# Editing a minibinder against a MobA-like NTP transferase domain

The target, a MobA-like NTP transferase domain-containing protein from Bacteroidota: MEKYGVIILGAGNSSRLGQPKQLLMYKGKTLICQMAEEAIAAVGSPVVLVTGANAPQILEKLCGFAIEIVENEQWSEGMGSSISTGMKAIAKHSGLTGVIIMVCDQPFVNAALLQQLIDQQTIAGKGIIASTYDNTAGTPVLFSNTYFDALTALEGQQGAKKILQQSTDDLALVPFPLGALDIDTAEDYQRLLTGQVAN

The starting binder, a minibinder of 78 residues: QSFLDMTPKEFREWVKADFEAAGGPENYKFHIMMIVMYAVAHPDHPDYEQLLDDADEFLEDNGLGEYAAQIREYLANQ

Structure prediction before any mutation:
């Protein structure tokens, strides 16, 4: 039986939003709790959440979840350091075929999509299965274990994008148009909460 | 107060008006998010299928038809 892990990237700063994205409410729960539940539903364990800004508030919301929470003290340096931090926690788990990297600000990611990425890896026989939207390849993205060293070596502001660009022969795509939808600003968040028609 | 408290008919009319006021297709992502959130909040509404058909029509009329299928797939897995 092939086994996969999930890394949830929750370390980013939400300066344009005016409050932590990880704690935004959707469907009666915070985004971070929803993402953790979907990841657990897809793979069981391991599920690793990488925090940075607002780690104590996030820890409070996730008490009792069956996930590993690791803090990236260098969160301000960018996504590469958070991916590397998550991979170090993943490395404690033996026998993984791959890992899915996802973010907490794509509210429509669900367990069915994550399972679709896993199923597509089997079908396509590729080392990378990325979601595609807005004519780009992005998160959620599955990497086979042959990429674990490269993911662990990411630093600073390096995202997984460079690995994708260098590995196009080993890449397959899963359509996810709703992945283009994220919560970017406090205005967008307020409109979602209040439902106000513009005056 | 909330769009989540509207009837399906009120919601469809409100989204259309807000979409037109916000400048049309340039802000479509926000309106798609609202349609999905509304549908998730009302899974047992007796007009649930009519709501989805209305959303499909709205999306198709505005060149956003690729989202209609994805919304139904997303809701089916909730």
């Amino acid at each position: 039986m092939e086994k996969y892990g999930v890394i949830i990237l929750g370390a980013g700063n939400s300066s344009r939003l005016g409050q932590p994205k990880q704690l935004l409410m959707y469907k009666g729960k915070t985004l971070i709790c929803q993402m953790a539940e979907e990841a657990i539903a897809a793979v069981g364990s391991p599920v690793v959440l990488v925090t940075g800004a607002n780690a104590p508030q996030i820890l409070e919301k996730l008490c009792g979840f069956a996930i590993e929470i690791v803090e990236n003290e260098q969160w301000s340096e960018g996504m590469g350091s958070s991916i590397s931090t998550g991979m170090k926690a993943i490395a404690k788990h033996s026998g993984l075929t791959g890992v899915i990297i996802m973010v907490c600000d794509q509210p429509f990611v669900n367990a069915a999509l994550l399972q679709q990425l896993i199923d597509q890896q089997t079908i396509a026989g590729k080392g990378i299965i990325a979601s595609t939207y807005d004519n780009t390849a992005g998160t959620p993205v599955l990497f086979s274990n042959t990429y674990f060293d490269a993911l662990t070596a990411l630093e600073g502001q390096q995202g997984a994008k460079k690995i994708l660009q260098q590995s196009t022969d080993d890449l397959a795509l899963v359509p996810f148009p709703l992945g283009a939808l994220d919560i970017d600003t406090a205005e967008d968040y307020q409109r979602l909460l209040t439902g106000q028609v513009a005056n | 107060q909330s769009f989540l408290d509207m009837t399906p008919k009120e919601f469809r009319e409100w989204v259309k008006a807000d979409f037109e006021a916000a400048g049309g297709p340039e802000n479509y992502k926000f309106h798609i998010m609202m349609i999905v959130m509304y549908a998730v909040a009302h899974p047992d509404h007796p007009d649930y299928e009519q709501l989805l058909d209305d959303a499909d029509e709205f999306l198709e009329d505005n060149g956003l038809g690729e989202y209609a299928a994805q919304i139904r797939e997303y809701l089916a897995n909730q």

All structures and binding outcomes described here come from computation, and none has been measured.

## The site

The target offers a largely nonpolar surface formed by Phe108, Pro177, Leu178, Leu181 and Leu192. Around it lie the target's Tyr26, the charged Lys27, Asp134 and Arg191, and a C-terminal tail that includes Gly195 and Val197.

The binder lays helix 2 across this surface, making contact through Phe30, Ile32, Met33, Val36, Met37 and Val40. Its helix 4 adds Tyr67, Gln70 and Tyr74, while Phe3 in its N-terminal loop and Trp14 in helix 1 meet the target's tail. Salt bridges join binder Asp18 to target Arg191 and binder Lys29 to target Asp134.

Each mutant carries one edit to the binder and is compared with the baseline, meaning the best design so far. At first, that is the starting sequence.

## Helix 2 and the nonpolar surface

Lys29Ser, in helix 2, leaves predicted binding about the same. The lysine forms its salt bridge with target Asp134 and lies against target Ala180 and Leu181. Serine keeps only the Leu181 contact, but adds a hydrogen bond to the backbone of target Asp182, and binder Tyr67 also reaches Leu181. One polar interaction may be standing in for another. With no advantage to the edit, the baseline keeps Lys29.

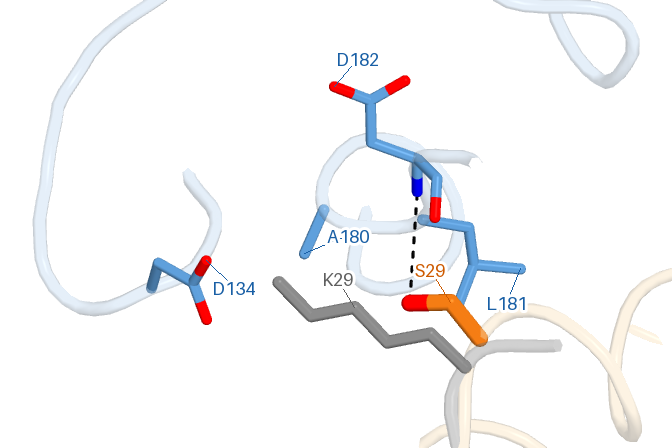
Lys29Ser, with the old side chain in gray, the new one in orange, and target Asp134, Ala180, Leu181 and Asp182 in blue. These views use one predicted model apiece and draw its polar contacts as dashes; the text counts only contacts that most of the models share.

Val36Ile, two turns along the helix, is expected to enhance affinity. Valine touches target Phe108, whereas isoleucine, one carbon larger, reaches both Phe108 and Leu178. Elsewhere, binder Lys29 gains a hydrogen bond to the backbone of target Ala180, while binder Phe3 and Met37 lose touch with target Leu192 and Tyr26, respectively. The likely benefit is fuller packing against a nonpolar patch. Ile36 joins the baseline.

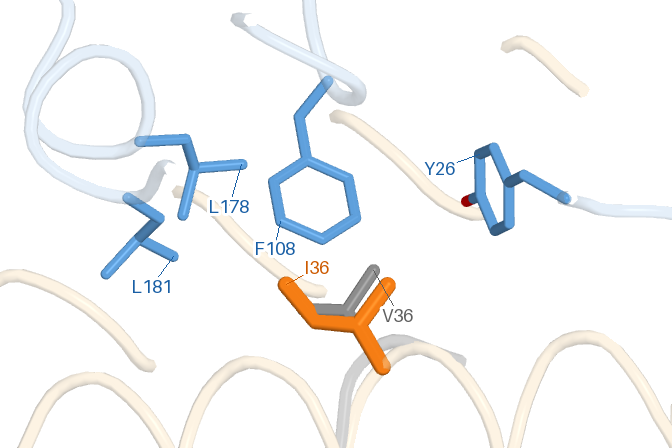
Val36Ile beside target Tyr26, Phe108, Leu178 and Leu181.

The reverse exchange one turn earlier, Ile32Val, comes out ahead in the prediction. Both side chains rest on target Leu181, and the only other difference is that binder Met37 regains its contact with target Tyr26. The contacts at position 32 do not explain the gain, though a smaller side chain might let the helix settle more comfortably. Val32 is carried forward with Ile36.

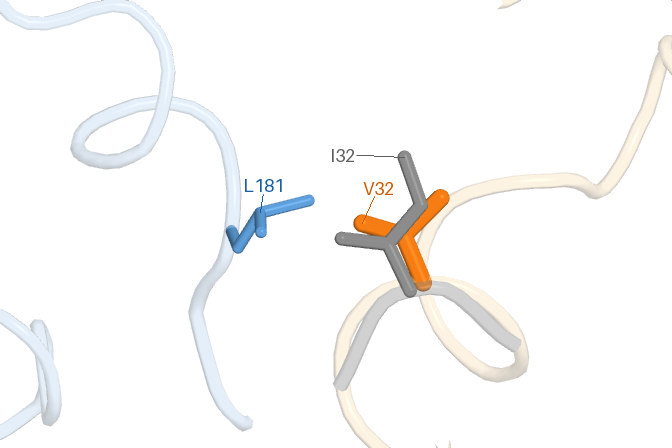
Ile32Val next to target Leu181.

The Met37Tyr mutant is predicted to bind more weakly. Methionine at this helix 2 position lies against target Tyr26 and Leu192, and tyrosine keeps both while adding Phe108. An added contact need not mean a better fit: a rigid ring with a polar hydroxyl may suit this space less well than a flexible, nonpolar chain. Met37 stays.

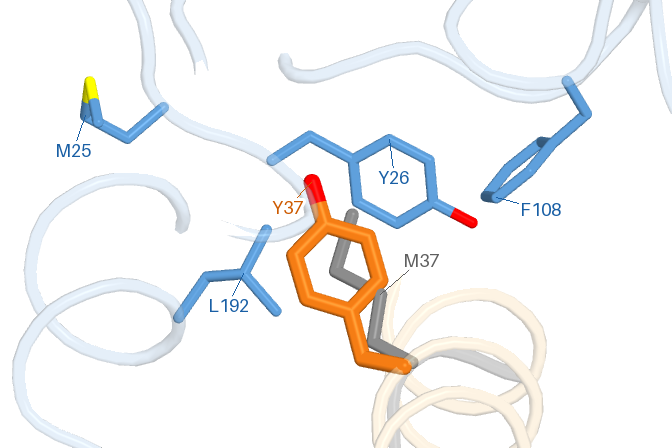
Met37Tyr among target Met25, Tyr26, Phe108 and Leu192.

## The N-terminal loop and the target's tail

For Leu4Tyr, in the binder's N-terminal loop, the predicted effect is positive. Leucine has no lasting contact with the target. Tyrosine lies along target Thr194 and Gly195 and forms a hydrogen bond to the backbone of Leu192. Glycine leaves the main chain accessible, which plausibly suits a flat ring tipped with a hydroxyl.

The rest of the interface adjusts as well. Binder Ser2 gains a hydrogen bond to the backbone of target Thr194, and binder Glu66 and Gln70 meet target Pro177 and Phe176, respectively. In exchange, binder Lys29 loses its hydrogen bond to target Ala180, Met33 leaves target Ile183, and Ile36 leaves target Leu178. Better anchoring of the tail probably outweighs these losses. The baseline now carries Tyr4, Val32 and Ile36.

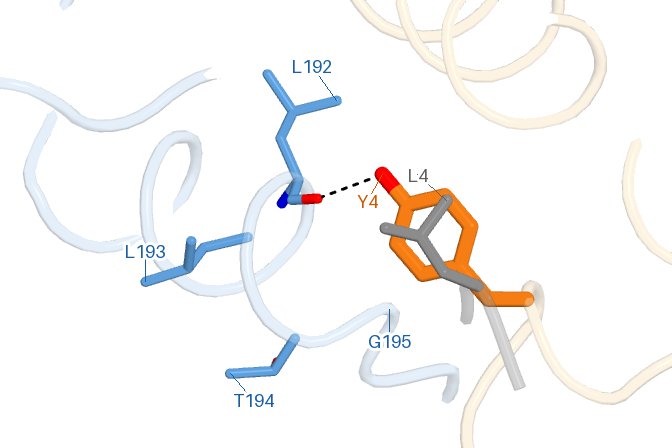
Leu4Tyr alongside target Leu192, Leu193, Thr194 and Gly195.

## Around target Leu181 and Phe108

Val32Arg, in helix 2, comes out far behind in the prediction. Valine sits against target Leu181, but the arginine mutant cannot be placed reliably on the target, so its contacts are unknown. A long, charged side chain is presumably hard to accommodate where the compact, nonpolar valine and isoleucine both fit. The baseline retains Val32.

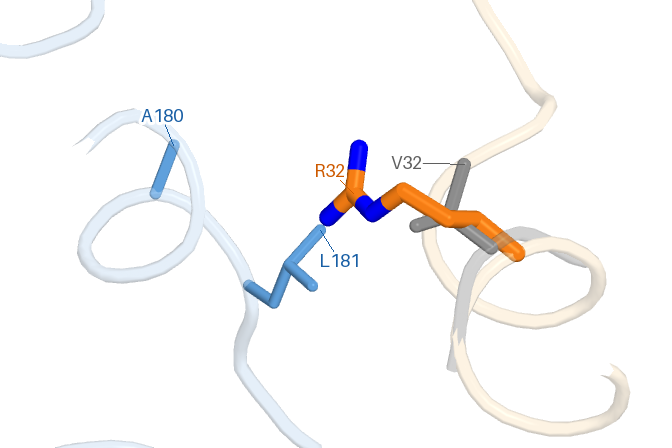
Val32Arg, with the mutant superimposed on the baseline's pose, near target Ala180 and Leu181.

In helix 4, Tyr74Val is expected to reduce affinity sharply. Tyrosine packs against target Phe108 and Leu178 and forms a hydrogen bond with target Tyr26. Valine keeps the nonpolar partners but cannot make that bond. Binder Gln78 also loses its hydrogen bond to target Lys27, and binder Met37 parts from target Leu192, although binder Val40 picks up target Tyr26. Nonpolar contact alone seems insufficient here, but this edit cannot separate the value of the ring from that of its hydroxyl. Tyr74 is kept.

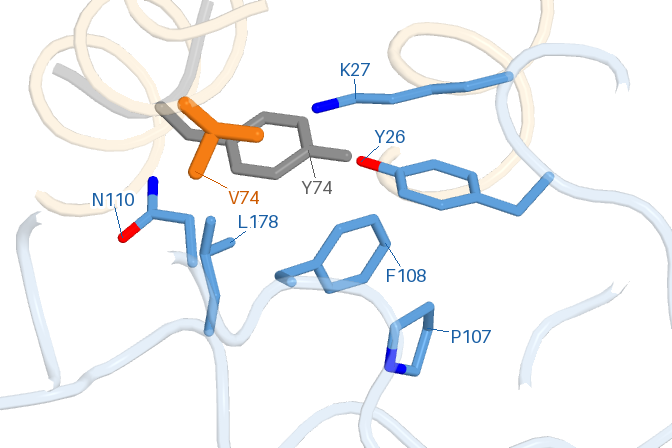
Tyr74Val with target Tyr26, Lys27, Pro107, Phe108, Asn110 and Leu178.

Ile36Ser, in helix 2, is expected to give a much weaker binder. Isoleucine presses against target Phe108, while serine loses that contact and only grazes Leu178. Helix 4 is affected too: binder Tyr74 loses its hydrogen bond to target Tyr26, and binder Gln70 no longer meets target Phe176. Together with the valine comparison, this suggests that position 36 needs enough nonpolar bulk to cover the target's aromatic ring. Ile36 remains.

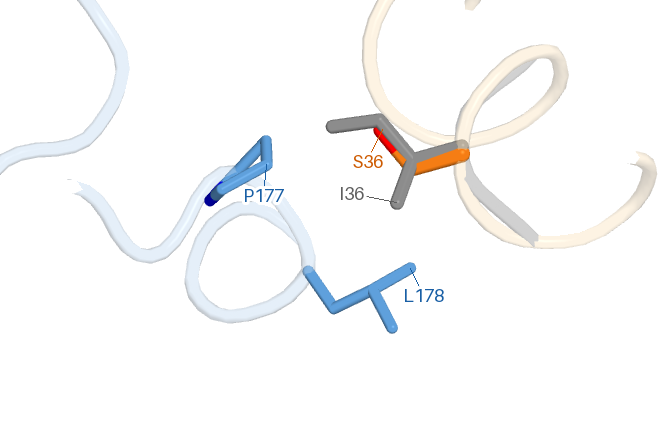
Ile36Ser, with the baseline binder superimposed on the mutant's pose, beside target Pro177 and Leu178.

## Along target Pro177 to Asp182

The predicted effect of Glu66Arg, in helix 4, is negative. Glutamate rests against target Pro177, which arginine hardly touches. Binder Lys29 recovers its hydrogen bond to the backbone of target Ala180, evidently without making up the difference. Poorer packing or the reversed charge could be responsible, although the glutamate has no salt bridge with the target to lose. Glu66 stays in the baseline.

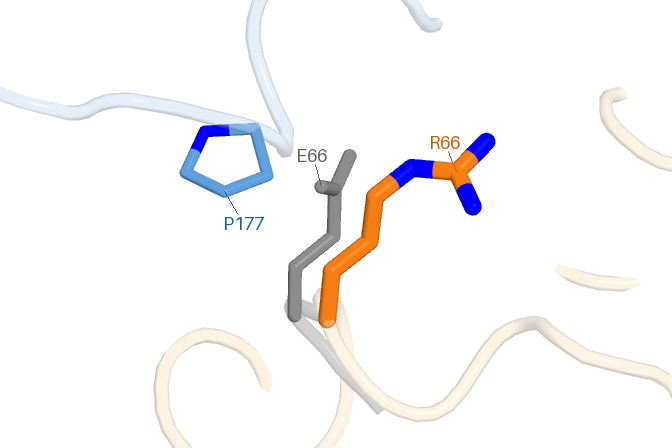
Glu66Arg next to target Pro177.

With Lys29Ala in helix 2, the binder is predicted to bind more weakly. Alanine gives up the salt bridge to target Asp134 and the contact with Ala180, and it only brushes Leu181. New contacts appear between binder Met33 and target Ile183 and between binder Met34 and target Leu192. Serine, on an earlier baseline, lost the same salt bridge at no predicted cost, but it kept its packing against Leu181 and made a hydrogen bond. The position therefore seems to need some combination of polar bonding and packing, which alanine cannot supply. Lys29 is retained.

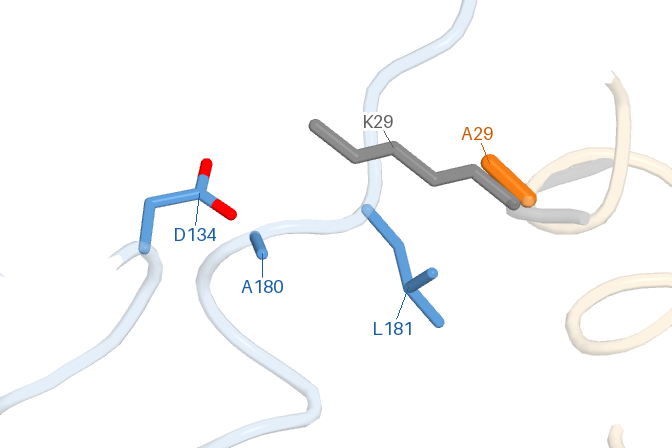
Lys29Ala with target Asp134, Ala180 and Leu181.

Tyr67Met, in helix 4, falls behind the baseline in the prediction. Tyrosine spans target Pro177, Leu178 and Leu181, whereas methionine misses Leu178. The neighbouring binder Glu66 also loses target Pro177, while binder Met33 gains target Ile183. A slender chain probably covers this patch less completely than a broad ring, and the edit is set aside.

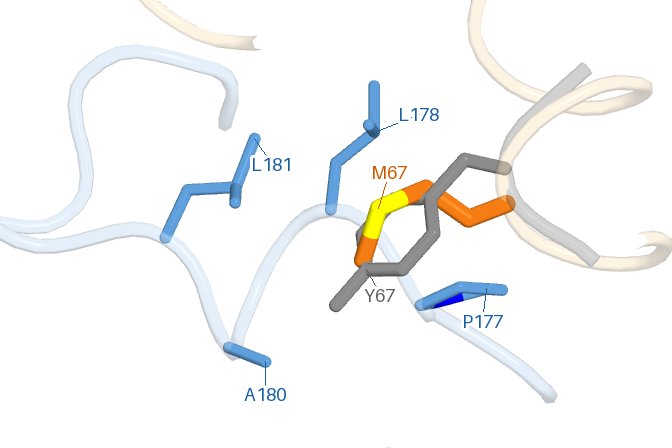
Tyr67Met facing target Pro177, Leu178, Ala180 and Leu181.

Met33Asp, in helix 2, is expected to reduce affinity greatly. Methionine lies at the heart of the site, among target Phe108, Leu181, Asp182 and Leu192. No dependable bound arrangement emerges for the mutant, so there are no new contacts to compare. Burying a carboxylate among nonpolar groups, close to another aspartate, is likely to be costly. The baseline keeps Met33.

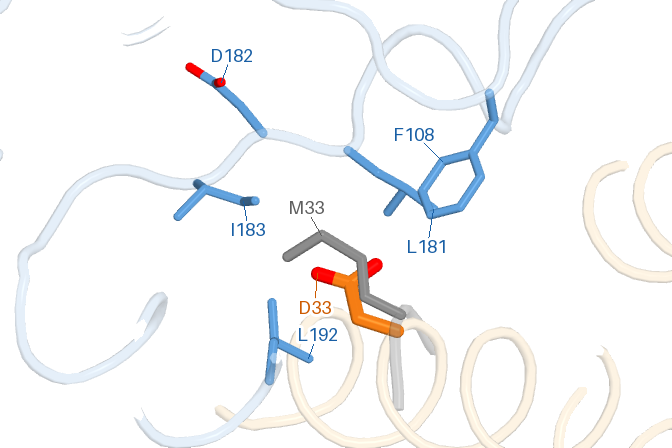
Met33Asp, with the mutant overlaid on the baseline's pose, among target Phe108, Leu181, Asp182, Ile183 and Leu192.

## The flanks at target Gly195 and Pro177

The Phe3Ser mutant, edited in the N-terminal loop, is expected to be a weaker binder. Both residues touch target Gly195 and share a main-chain hydrogen bond with it, and serine adds a further bond to its backbone. However, binder Ser2, Glu66 and Gln70 lose their packing against target Gly195, Pro177 and Phe176, respectively, while binder Met33 gains target Ile183 and binder Met34 gains target Leu192. The contacts of position 3 alone do not account for the outcome. The ring may help hold the loop in a useful shape. Phe3 stays.

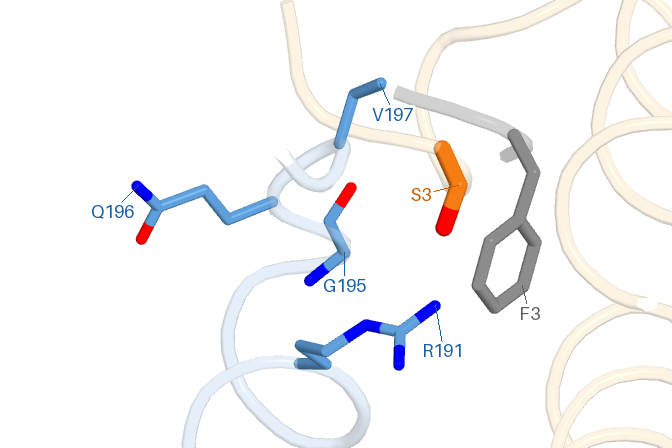
Phe3Ser near target Arg191, Gly195, Gln196 and Val197.

Glu66Asn, in helix 4, comes out behind in the prediction. The shorter, neutral asparagine loses glutamate's contact with target Pro177 and finds no stable replacement. Both asparagine and arginine diminish this contact and remove a negative charge, so either feature could explain the preference for glutamate. The baseline is unchanged.

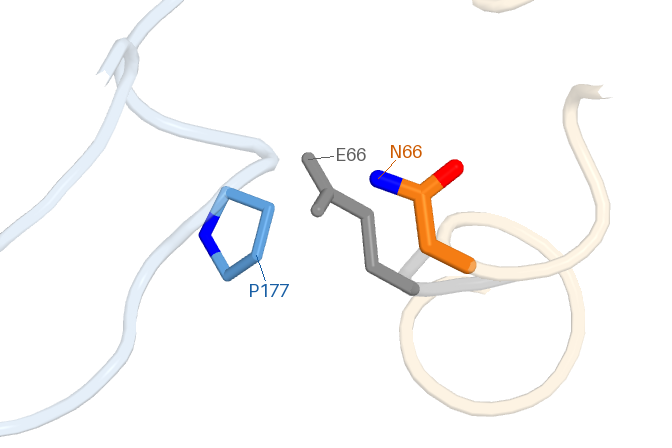
Glu66Asn beside target Pro177.

At the adjacent position, Tyr67Ala has a strongly negative predicted effect. Where tyrosine covers target Pro177, Leu178 and Leu181, alanine makes only a glancing contact with Pro177, and binder Glu66 loses that proline too. The order of tyrosine, then methionine, then alanine suggests that predicted affinity follows how much of this patch the side chain covers. Tyr67 is kept.

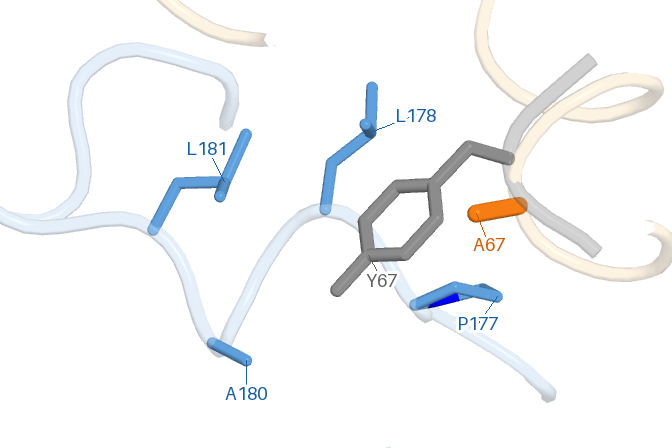
Tyr67Ala opposite target Pro177, Leu178, Ala180 and Leu181.

## The whole interface

The best design overall combines Leu4Tyr, Ile32Val and Val36Ile. It is predicted to bind far more tightly than the starting binder, and its interface is modelled with confidence.

Its sequence: QSFYDMTPKEFREWVKADFEAAGGPENYKFHVMMIIMYAVAHPDHPDYEQLLDDADEFLEDNGLGEYAAQIREYLANQ

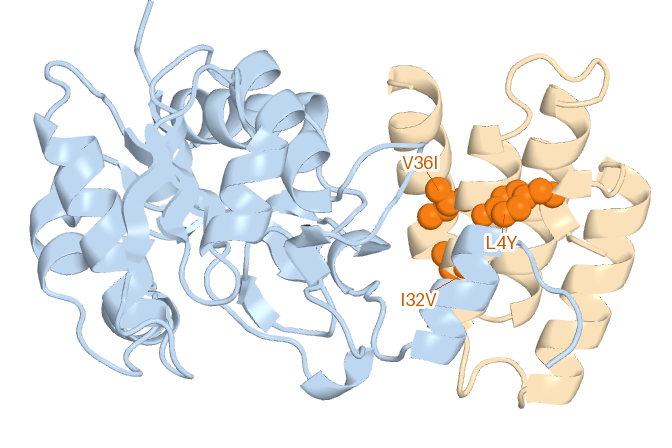
The final complex, with the target in pale blue, the binder in pale orange, and the edited side chains Tyr4, Val32 and Ile36 as orange spheres.

The predictions favor a binder whose helix 2 meets target Phe108, Leu181 and Leu192 with nonpolar side chains of well-matched size: a compact valine at 32, the larger isoleucine at 36, and flexible methionines at 33 and 37. On helix 4 they favor tyrosine at 67, covering target Pro177, Leu178 and Leu181, and at 74, combining packing with a hydrogen bond to target Tyr26.

Toward the edges, they favor aromatic residues at binder positions 3 and 4, beside the target's tail, and glutamate at 66. Position 29 accepts either lysine or serine, each of which both packs and makes a polar bond.

The changes they most disfavor are arginine at 32, aspartate at 33, and small side chains in place of Ile36, Tyr67 or Tyr74. Extra bulk is no general remedy, as positions 32 and 37 show. In these models, the target is best served by a closely fitted, uncharged core with polar bonds around its rim.